A methionine sits on one helix of the bacterial chemotaxis response regulator CheY, and the nanobody in this post gathers framework and CDR3 side chains around it. Nearby lie a pair of glutamates and a largely nonpolar strand.

Target: MAKIMIIDDSLVARMSLKACIPKDAGHEIKEGNDGSVAIELYPTFQPDVTFMDLTMPGVDGMAALAEIRKLDPTARVIILTADIQTRTIERVMELGAFGLLKKPPVKDAVQAELNKALATEKQ

Starting nanobody: QVQLQESGGGLVQAGGSLRLSCAASGSISSLNSLGWYRQAPGKQRELVAVIEGGGLRYADSVKGRFTISRDNAKNTVYLQMDSLRPEDTAVYYCNAIKMGPSIFFYWGQGTQVTVSS

Modelled complex:
């Protein structure tokens, strides 16, 4: 049982990602539609794992990742992106992302990253 | 699936040299990217050097002083660090990326490099 935050400006994308998360595990899920919602929700919801889209209007996923990592240096943010260029991946890793998933995400990959994030001790 | 283990860190005087090694538990020839990152206390983690496809890239702060290399037969990545400066003091992390249907990051546990003046 964990608290999971899902941030993407597309309702369809959020629905697709939720469908990859085991329903019978009793996870509490909160959603947001942009990076500013993610930053506002983070301290009150205190998610164990955050799934974050990179490309959003307003506060994008990179900016939100950076702010969340400032708020909580142990935050576990899994980035979702269609942009798999190495420079993008390197920047995400420099900002301290826990992991990265290629859009559209597949169920097995989502579950593997989620399980890894929940099993690894925070530092 | 790939586990990475760094070695070769330590204390060295400014102007000195160190060679970091990163041993992989599996073949490194199939990995899309092999690299080194570093993180100093209170700083954000930063890319130091990377091998990607047929090319090498270095952070501007280390160009001409650091050399990344690999030995596919030994499944090992190296970072030769010359002309070390106190600002190079950090924990150095080996990193690898495998791209496929999923994108896998592999990280070592890090090795401390301390450069004294």
């Amino acid at each position: 049982m964990a608290k999971i935050m899902i941030i993407d400006d597309s309702l369809v994308a959020r629905m697709s990602l939720k469908a990859c998360i085991p329903k019978d595990a009793g996870h509490e899920i909160k959603e947001g539609n942009d990076g500013s919602v993610a930053i506002e929700l983070y301290p009150t919801f205190q998610p164990d794992v955050t799934f974050m889209d990179l490309t959003m209007p307003g506060v994008d996923g990179m900016a939100a990742l950076a702010e969340i990592r400032k708020l909580d240096p142990t935050a576990r943010v899994i980035i979702l992106t269609a942009d798999i260029q190495t420079r993008t991946i390197e920047r995400v890793m420099e900002l301290g992302a826990f992991g990265l998933l290629k859009k559209p995400p597949v169920k097995d990959a989502v579950q593997a990253e989620l399980n890894k994030a929940l099993a690894t001790e925070k530092q | 699936q790939v586990q990475l283990q760094e070695s070769g860190g330590g204390l060295v005087q400014a102007g000195g040299s160190l060679r970091l090694s990163c041993a992989a538990s599996g073949s490194i020839s199939s990995l899309n990217s092999l690299g080194w990152y570093r993180q100093a206390p209170g700083k954000q983690r930063e890319l130091v050097a990377v091998i990607e496809g047929g090319g090498l890239r270095y952070a501007d702060s280390v160009k001409g002083r650091f050399t990344i290399s690999r030995d596919n037969a030994k499944n090992t990545v190296y970072l030769q660090m010359d002309s070390l400066r106190p600002e190079d003091t950090a924990v150095y992390y080996c990193n690898a990326i495998k791209m496929g249907p999923s994108i896998f990051f592999y990280w070592g546990q890090g090795t401390q490099v301390t450069v004294s003046s």

That methionine is the target's Met93. Numbering runs sequentially along each chain and follows no antibody scheme. Every replacement is in the nanobody, and each mutant is built on and compared with the baseline, the best design so far. No experiment stands behind these structures or binding outcomes; all are computed predictions.

## Phe105 to Tyr

Suppose Phe105 in CDR3 became Tyr. Would the nanobody be a poorer binder?

Prediction: yes, a poorer one. Phe105 rests against the target's Ile89, Met93, Gly99 and Leu100, whereas the mutant cannot be placed reliably. The added hydroxyl may be costly to bury in such a greasy patch.

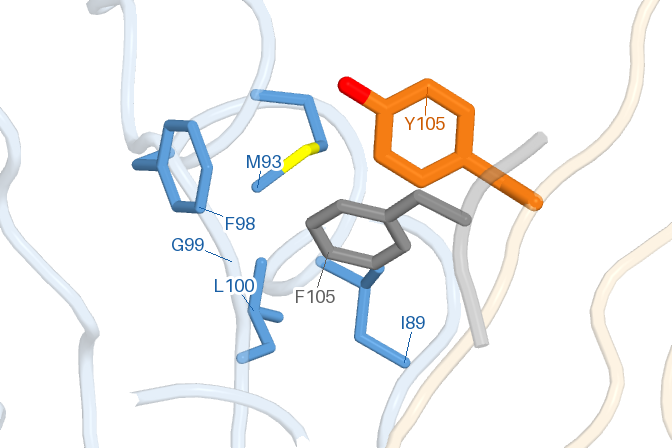
Phe105 to Tyr near the target's Ile89, Met93 and Leu100, with the old side chain gray, the new one orange and target residues blue. Throughout, dashed lines are the polar contacts of just the one model drawn; only those that persist from model to model count as bonds in the text.

## Arg57 to Asn, Ile97 to Val

Does pairing Arg57 to Asn in CDR2 with Ile97 to Val in CDR3 make a better binder?

Prediction: no, a poorer one. In the baseline, Arg57 forms a salt bridge with the target's Glu90, and Ile97 touches its Met93. The mutant's position is uncertain. Losing the charge pair is a plausible cause, but this mutant cannot separate the replacements.

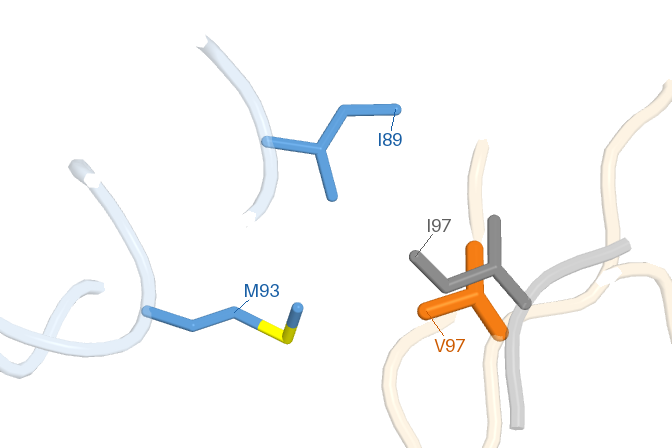
Ile97 to Val beside the target's Ile89 and Met93.

## Glu52 to Leu

With Glu52 to Leu in CDR2, should we expect binding to hold, rise or fall?

Prediction: it likely falls. Glu52 hydrogen-bonds to the target's Thr86 while sitting near the like-charged Glu90. Leucine removes both the repulsion and the hydrogen-bonding group, and no convincing arrangement emerges. The bond seems worth the awkward neighbor.

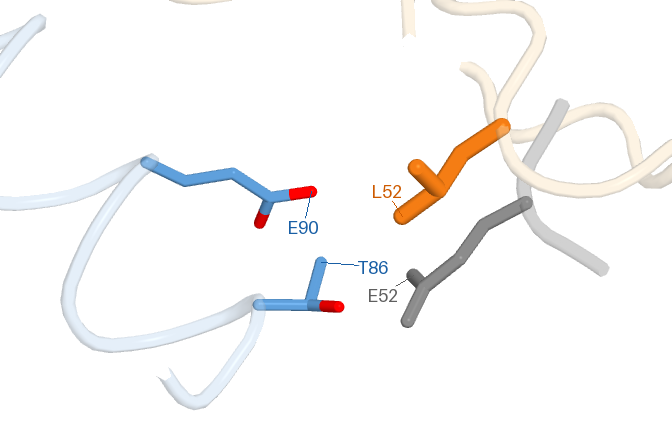
Glu52 to Leu near the target's Thr86 and Glu90.

## Arg57 to Ser

Does Arg57 to Ser strengthen or weaken the complex?

Prediction: it weakens it greatly. Short, neutral serine cannot reproduce the salt bridge to the target's Glu90, and the model fails to settle on a binding mode. That pairing apparently outweighs arginine's closeness to the target's positive Arg87.

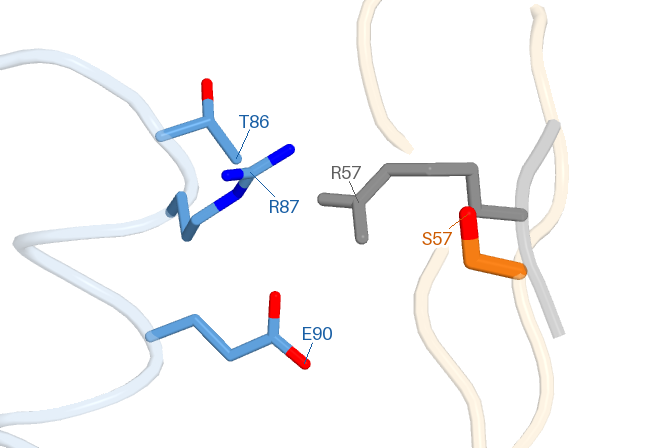
Arg57 to Ser facing the target's Thr86, Arg87 and Glu90.

## Arg57 to Tyr, Gly100 to Asp, Pro101 to Ile

Is combining Arg57 to Tyr, Gly100 to Asp and Pro101 to Ile a downgrade?

Prediction: yes, a large one. In CDR3, Gly100 has no lasting contact and Pro101 only grazes the target's Lys102, though both could shape the loop. The mutant has no dependable fit. The missing arginine is again a suspect, but it is not isolated here.

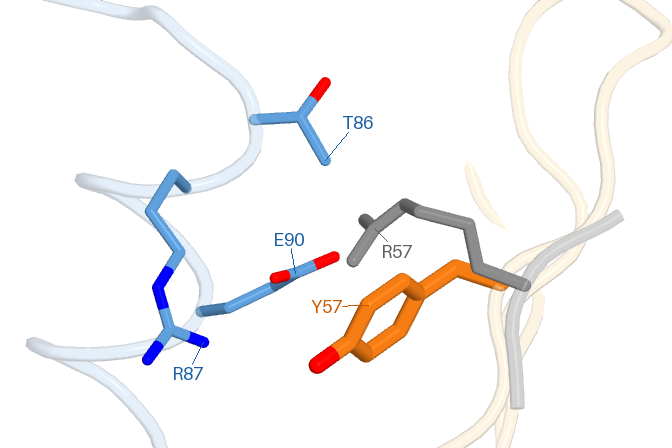
Arg57 to Tyr near the target's Thr86, Arg87 and Glu90.

## Asn95 to Ile, Pro101 to Ala, Phe105 to Tyr

Suppose CDR3 carried Asn95 to Ile, Pro101 to Ala and Phe105 to Tyr. Would binding suffer?

Prediction: yes, badly. Asn95 and Phe105 both lie against the target's Met93, so this mutant alters that packing from different sides, and its placement is unresolved. Tyr105 is already unfavorable alone; the others may add to the cost.

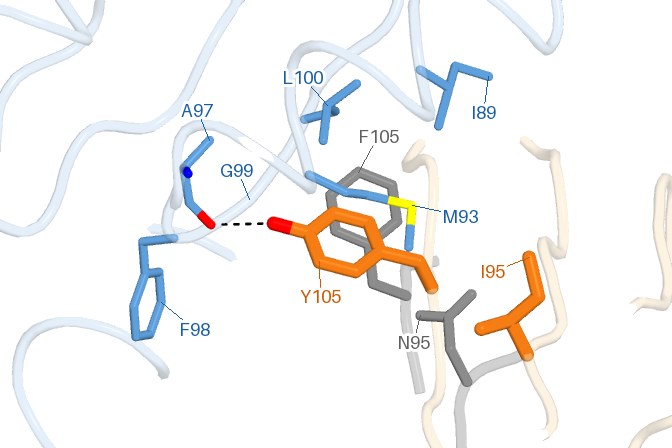
Phe105 to Tyr and Asn95 to Ile around the target's Ile89, Met93 and Ala97 through Leu100.

## Ile97 to Val

Does Ile97 to Val, on its own, give a better binder than the baseline?

Prediction: yes, a better one, and it becomes the baseline. Valine is one carbon smaller and still meets the target's Met93. The unchanged contact doesn't explain the gain, though the fit may be less crowded. The earlier paired mutant's loss now points to Arg57 to Asn.

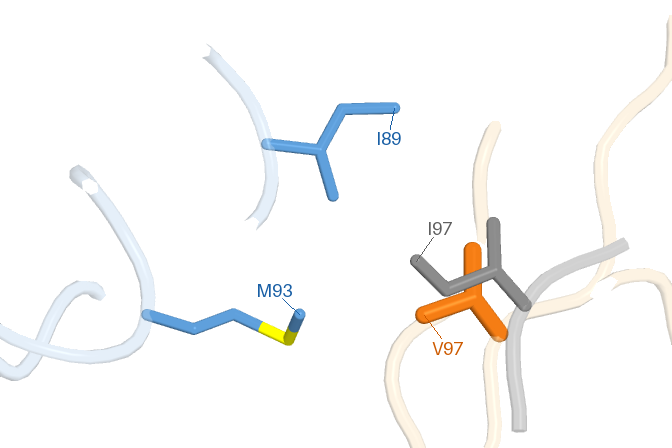
Ile97 to Val next to the target's Ile89 and Met93.

## Met99 to Ala

Is Met99 to Ala in CDR3 expected to keep, gain or lose binding?

Prediction: it likely loses binding. Methionine reaches the target's Ile84 and Ile89, while alanine makes no consistent contact. This position seems to need a side chain long enough to cross the gap.

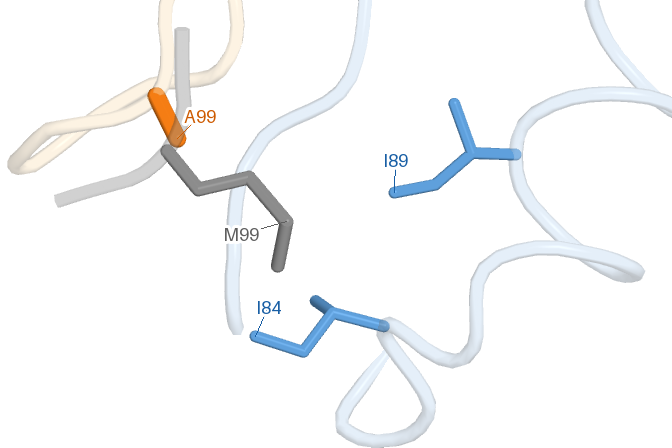
Met99 to Ala opposite the target's Ile84 and Ile89.

## Phe105 to Trp

Does Phe105 to Trp tighten or loosen the complex?

Prediction: it tightens it, and Trp105 is carried forward. In this baseline, Phe105 covers the target's Ile89, Val92, Met93 and Phe98 through Leu100. Tryptophan keeps these, adds Ala97, and trades a backbone hydrogen bond to the target's Lys116 for a bond to its Phe98 backbone. Unlike tyrosine, this ring finds a partner for its polar group, which may explain the difference. Elsewhere, the nanobody's Gln44 gains a hydrogen bond to the target's Arg91.

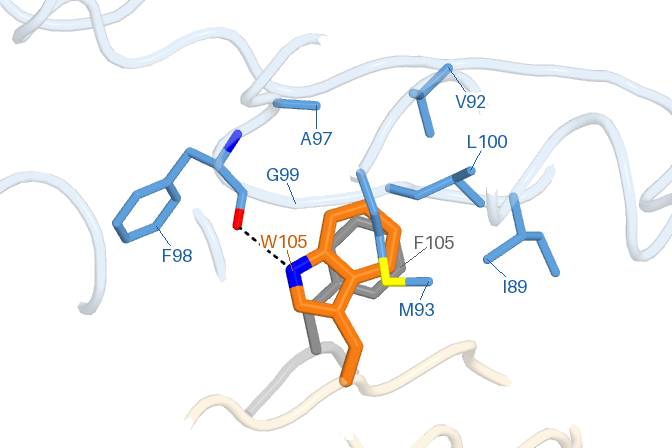
Phe105 to Trp among the target's Ile89, Val92, Met93 and Ala97 through Leu100.

## Arg57 to Trp, Asn95 to His, Ile103 to Lys

Should Arg57 to Trp with Asn95 to His and Ile103 to Lys count as a downgrade?

Prediction: yes, a steep one, with no trustworthy structure for the complex. The mutant gives up the charge that pairs with the target's Glu90, enlarges a neighbor of its Met93, and puts a charge where Ile103 meets its Ile84, Ile89 and Leu100. Any of these could contribute.

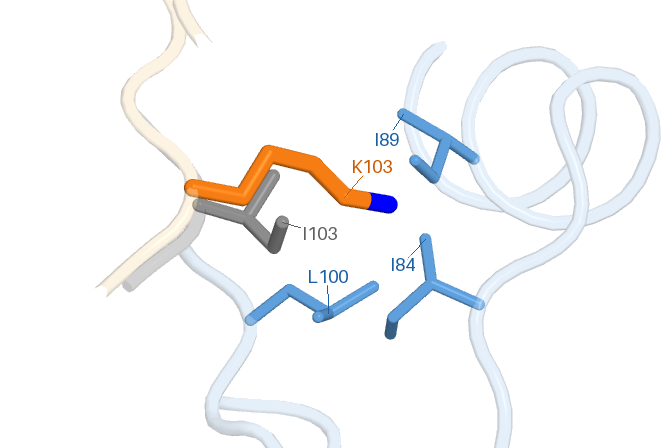
Ile103 to Lys, laid onto the earlier design's pose, by the target's Ile84, Ile89 and Leu100.

## Met99 to Arg, Pro101 to Glu

Suppose Met99 became Arg and Pro101 became Glu. Would this be a poorer binder?

Prediction: no, a better one, and both replacements stay. Met99 leans on the target's Ile89; Arg99 instead hydrogen-bonds to the backbone of its Ile84. Where proline only brushes the target's Lys102, Glu101 bonds to it through its own backbone, perhaps helped by the amide hydrogen that proline lacks. Neither replacement can take sole credit.

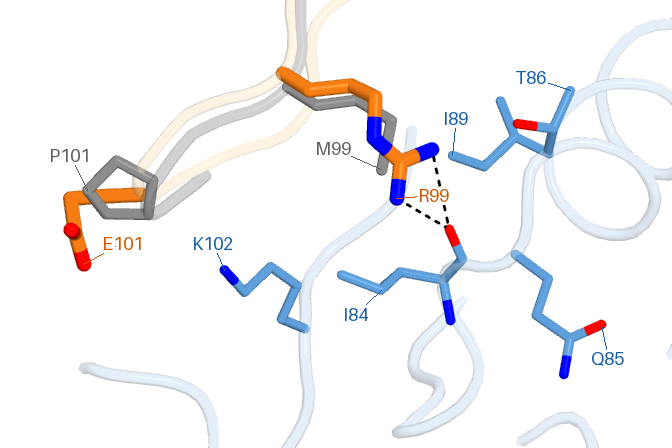
Met99 to Arg and Pro101 to Glu near the target's Ile84, Thr86, Ile89 and Lys102.

## Leu56 to Thr, Ser102 to Ala

Do Leu56 to Thr in CDR2 and Ser102 to Ala in CDR3 improve on the baseline?

Prediction: no, they make a poorer binder. Position 56 stays clear of the target either way, and Ala102 loses serine's faint touch on the target's Ala109. The nanobody's Gln44 and Glu52 also stop packing against the target's Glu94 and Thr86, respectively. The effect may be indirect.

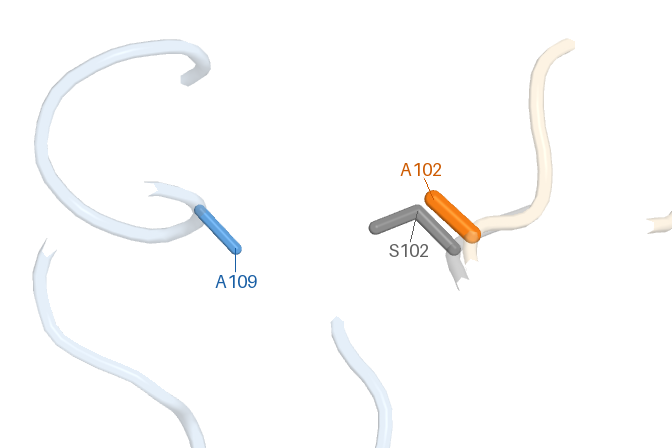
Ser102 to Ala near the target's Ala109.

## Arg57 to Lys, Ile103 to Met

With Arg57 to Lys and Ile103 to Met, is binding kept, gained or lost?

Prediction: much of it is likely lost, and the mutant cannot be positioned with confidence. Both replacements look conservative. Yet lysine lacks arginine's forked head for gripping the target's Glu90, and flexible methionine may fit its Ile84, Ile89 and Leu100 differently from branched isoleucine. Their effects cannot be separated.

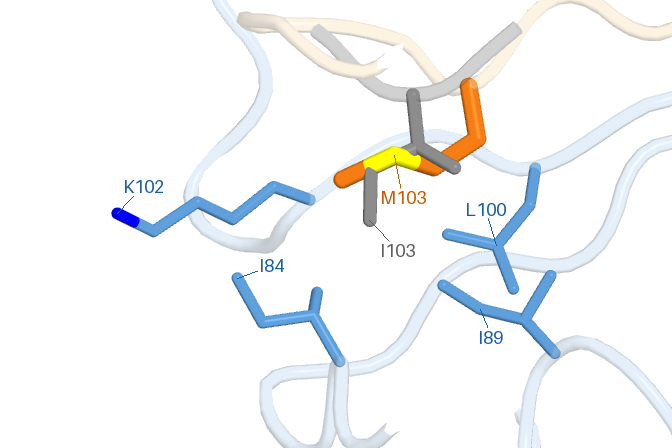
Ile103 to Met near the target's Ile84, Ile89, Leu100 and Lys102.

## Trp105 to Phe

Does returning Trp105 to Phe strengthen or weaken the complex?

Prediction: it weakens it. Phenylalanine regains the backbone hydrogen bond to the target's Lys116 but gives up the Ala97 contact and the bond to the Phe98 backbone. This mirrors the earlier swap and suggests those contacts matter in this loop.

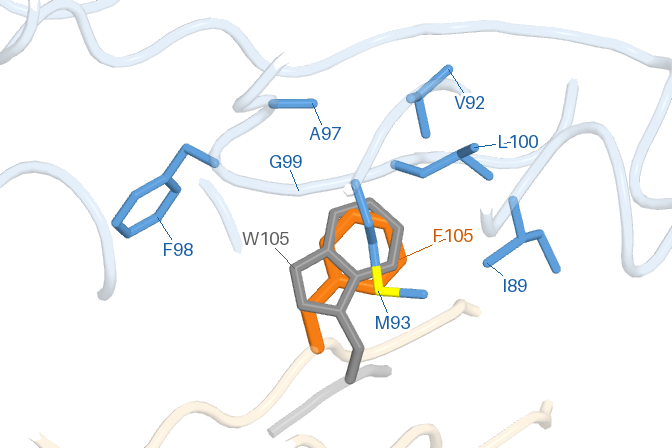
Trp105 to Phe against the target's Ile89, Val92, Met93 and Ala97 through Leu100.

## Val97 to Ala

Is Val97 to Ala a step down from the baseline?

Prediction: yes, a big one. Alanine no longer reaches the target's Met93, and the nanobody's Asn95 loses that contact too. A new backbone bond from Ile103 to the target's Leu100 does not compensate. Position 97 appears to have a best size, between alanine and isoleucine.

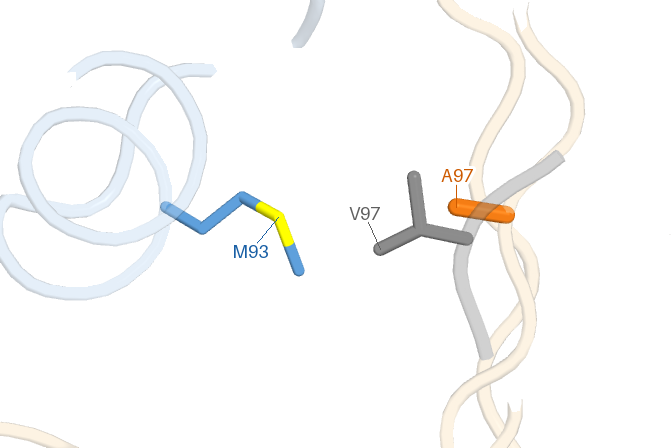
Val97 to Ala beside the target's Met93.

## Gly55 to Ser, Ser102 to Ala, Trp105 to Phe

Suppose Gly55 to Ser in CDR2 joined Ser102 to Ala and Trp105 to Phe. Would binding be poorer?

Prediction: no, better, and this mutant becomes the baseline. Position 55 remains out of contact. Ala102 now nestles against the target's Ala109 and Glu113, and Phe105 retains the Ala97 contact. The nanobody's Glu101 and Ile103 gain backbone-to-backbone bonds with the target's Lys102 and Leu100, respectively, although Asn95 leaves the target's Met93.

Ala102 and Phe105 have each appeared in a losing mutant. The combination may reseat CDR3 along the target's strand, but Ser55's role is unexplained.

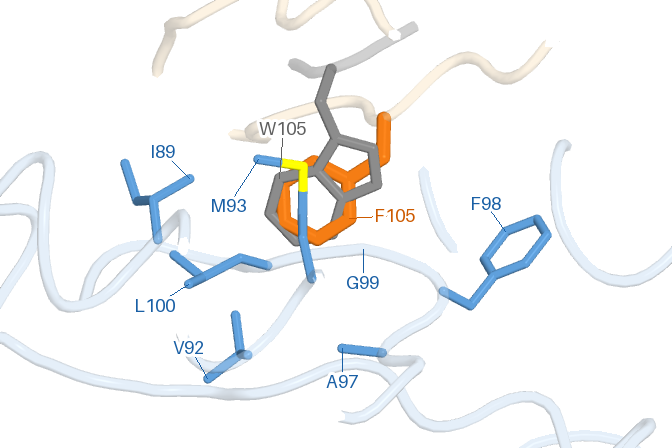
Trp105 to Phe amid the target's Ile89, Val92, Met93 and Ala97 through Leu100.

## Ile103 to Arg, Tyr106 to Asn

Do Ile103 to Arg and Tyr106 to Asn, both in CDR3, make a better binder?

Prediction: no, a far poorer one. Ile103 sits among the target's Ile84, Ile89 and Leu100, and Tyr106 lies against its Lys116. The mutant finds no reliable seat. A charge in that nonpolar cluster and the loss of the ring are both plausible causes.

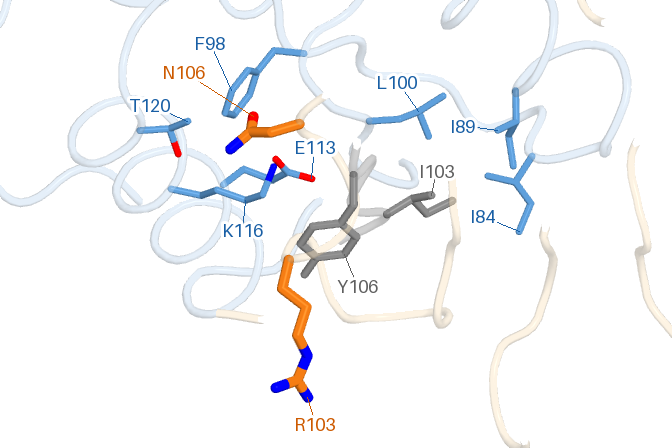
Ile103 to Arg and Tyr106 to Asn, laid onto the earlier design's pose, near the target's Ile84, Ile89, Leu100 and Lys116.

## Ile103 to Met, Phe104 to Asp, Phe105 to Tyr

Should Ile103 to Met, Phe104 to Asp and Phe105 to Tyr keep, gain or lose binding?

Prediction: they likely lose a great deal. Met103 preserves isoleucine's contacts. Phe104 lies across the target's Ala112, Glu113 and Lys116; Asp104 swaps that packing for a salt bridge to Lys116, close to the like-charged Glu113. Tyr105 loses the target's Val92 and Ala97. The new bridge seemingly cannot repay the lost packing.

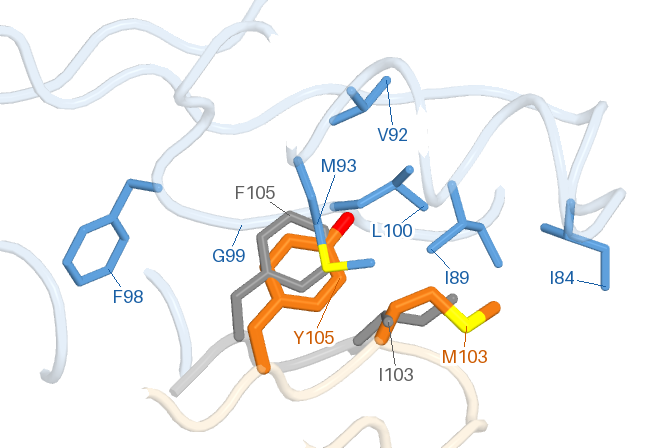
Phe105 to Tyr and Ile103 to Met near the target's Ile84, Ile89, Met93 and Leu100.

## Arg57 to His, Phe105 to Ile, Tyr106 to Val

Do Arg57 to His, Phe105 to Ile and Tyr106 to Val strengthen or weaken the complex?

Prediction: they weaken it sharply, leaving its geometry uncertain. Mostly neutral histidine is a doubtful partner for the target's Glu90, and smaller branched side chains replace the rings on its Met93 patch and Lys116. The blame cannot be divided.

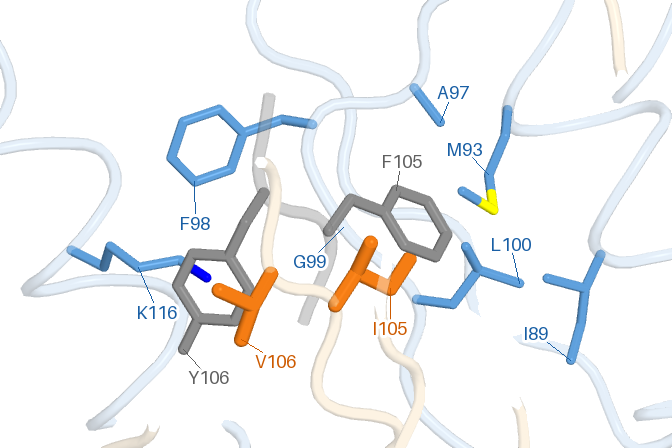
Phe105 to Ile and Tyr106 to Val near the target's Ile89, Met93, Leu100 and Lys116.

## What this target wants

The best design carries Gly55 to Ser, Ile97 to Val, Met99 to Arg, Pro101 to Glu and Ser102 to Ala, with Phe105 restored. It is predicted to bind far better than the starting nanobody, through a confidently modelled interface.

Final nanobody: QVQLQESGGGLVQAGGSLRLSCAASGSISSLNSLGWYRQAPGKQRELVAVIEGGSLRYADSVKGRFTISRDNAKNTVYLQMDSLRPEDTAVYYCNAVKRGEAIFFYWGQGTQVTVSS

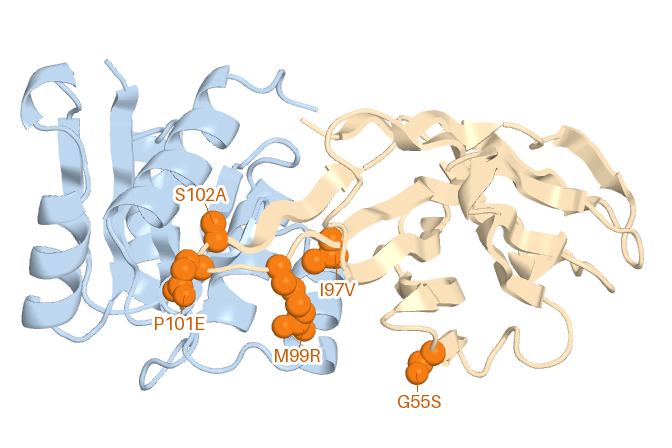
The whole final complex, with the target pale blue, the nanobody pale orange and side chains that differ from the start as orange spheres.

The predictions favor nonpolar cover for the target's Met93 and its neighbors: valine at nanobody position 97 and an aromatic ring at 105, Trp or Phe depending on the surrounding replacements. Framework Tyr37 and Trp107 also touch Met93, but were never varied.

In CDR2, they favor Arg57 for the target's Glu90 and Glu52 for its Thr86. In CDR3, they favor a long side chain at 99, where arginine ends up bonding to the target's Ile84 and Thr86. The best design also pairs the backbone of Glu101 and Ile103 with the target's strand, and sets Ala102, Phe104 and Tyr106 against the helix bearing Glu113 and Lys116, though these positions were only varied in combination.

The predictions argue against replacing Arg57, leucine at 52, alanine at 97 or 99, and tyrosine at 105. With less certainty, they also discourage a charge at 103 and giving up the rings at 104 and 106.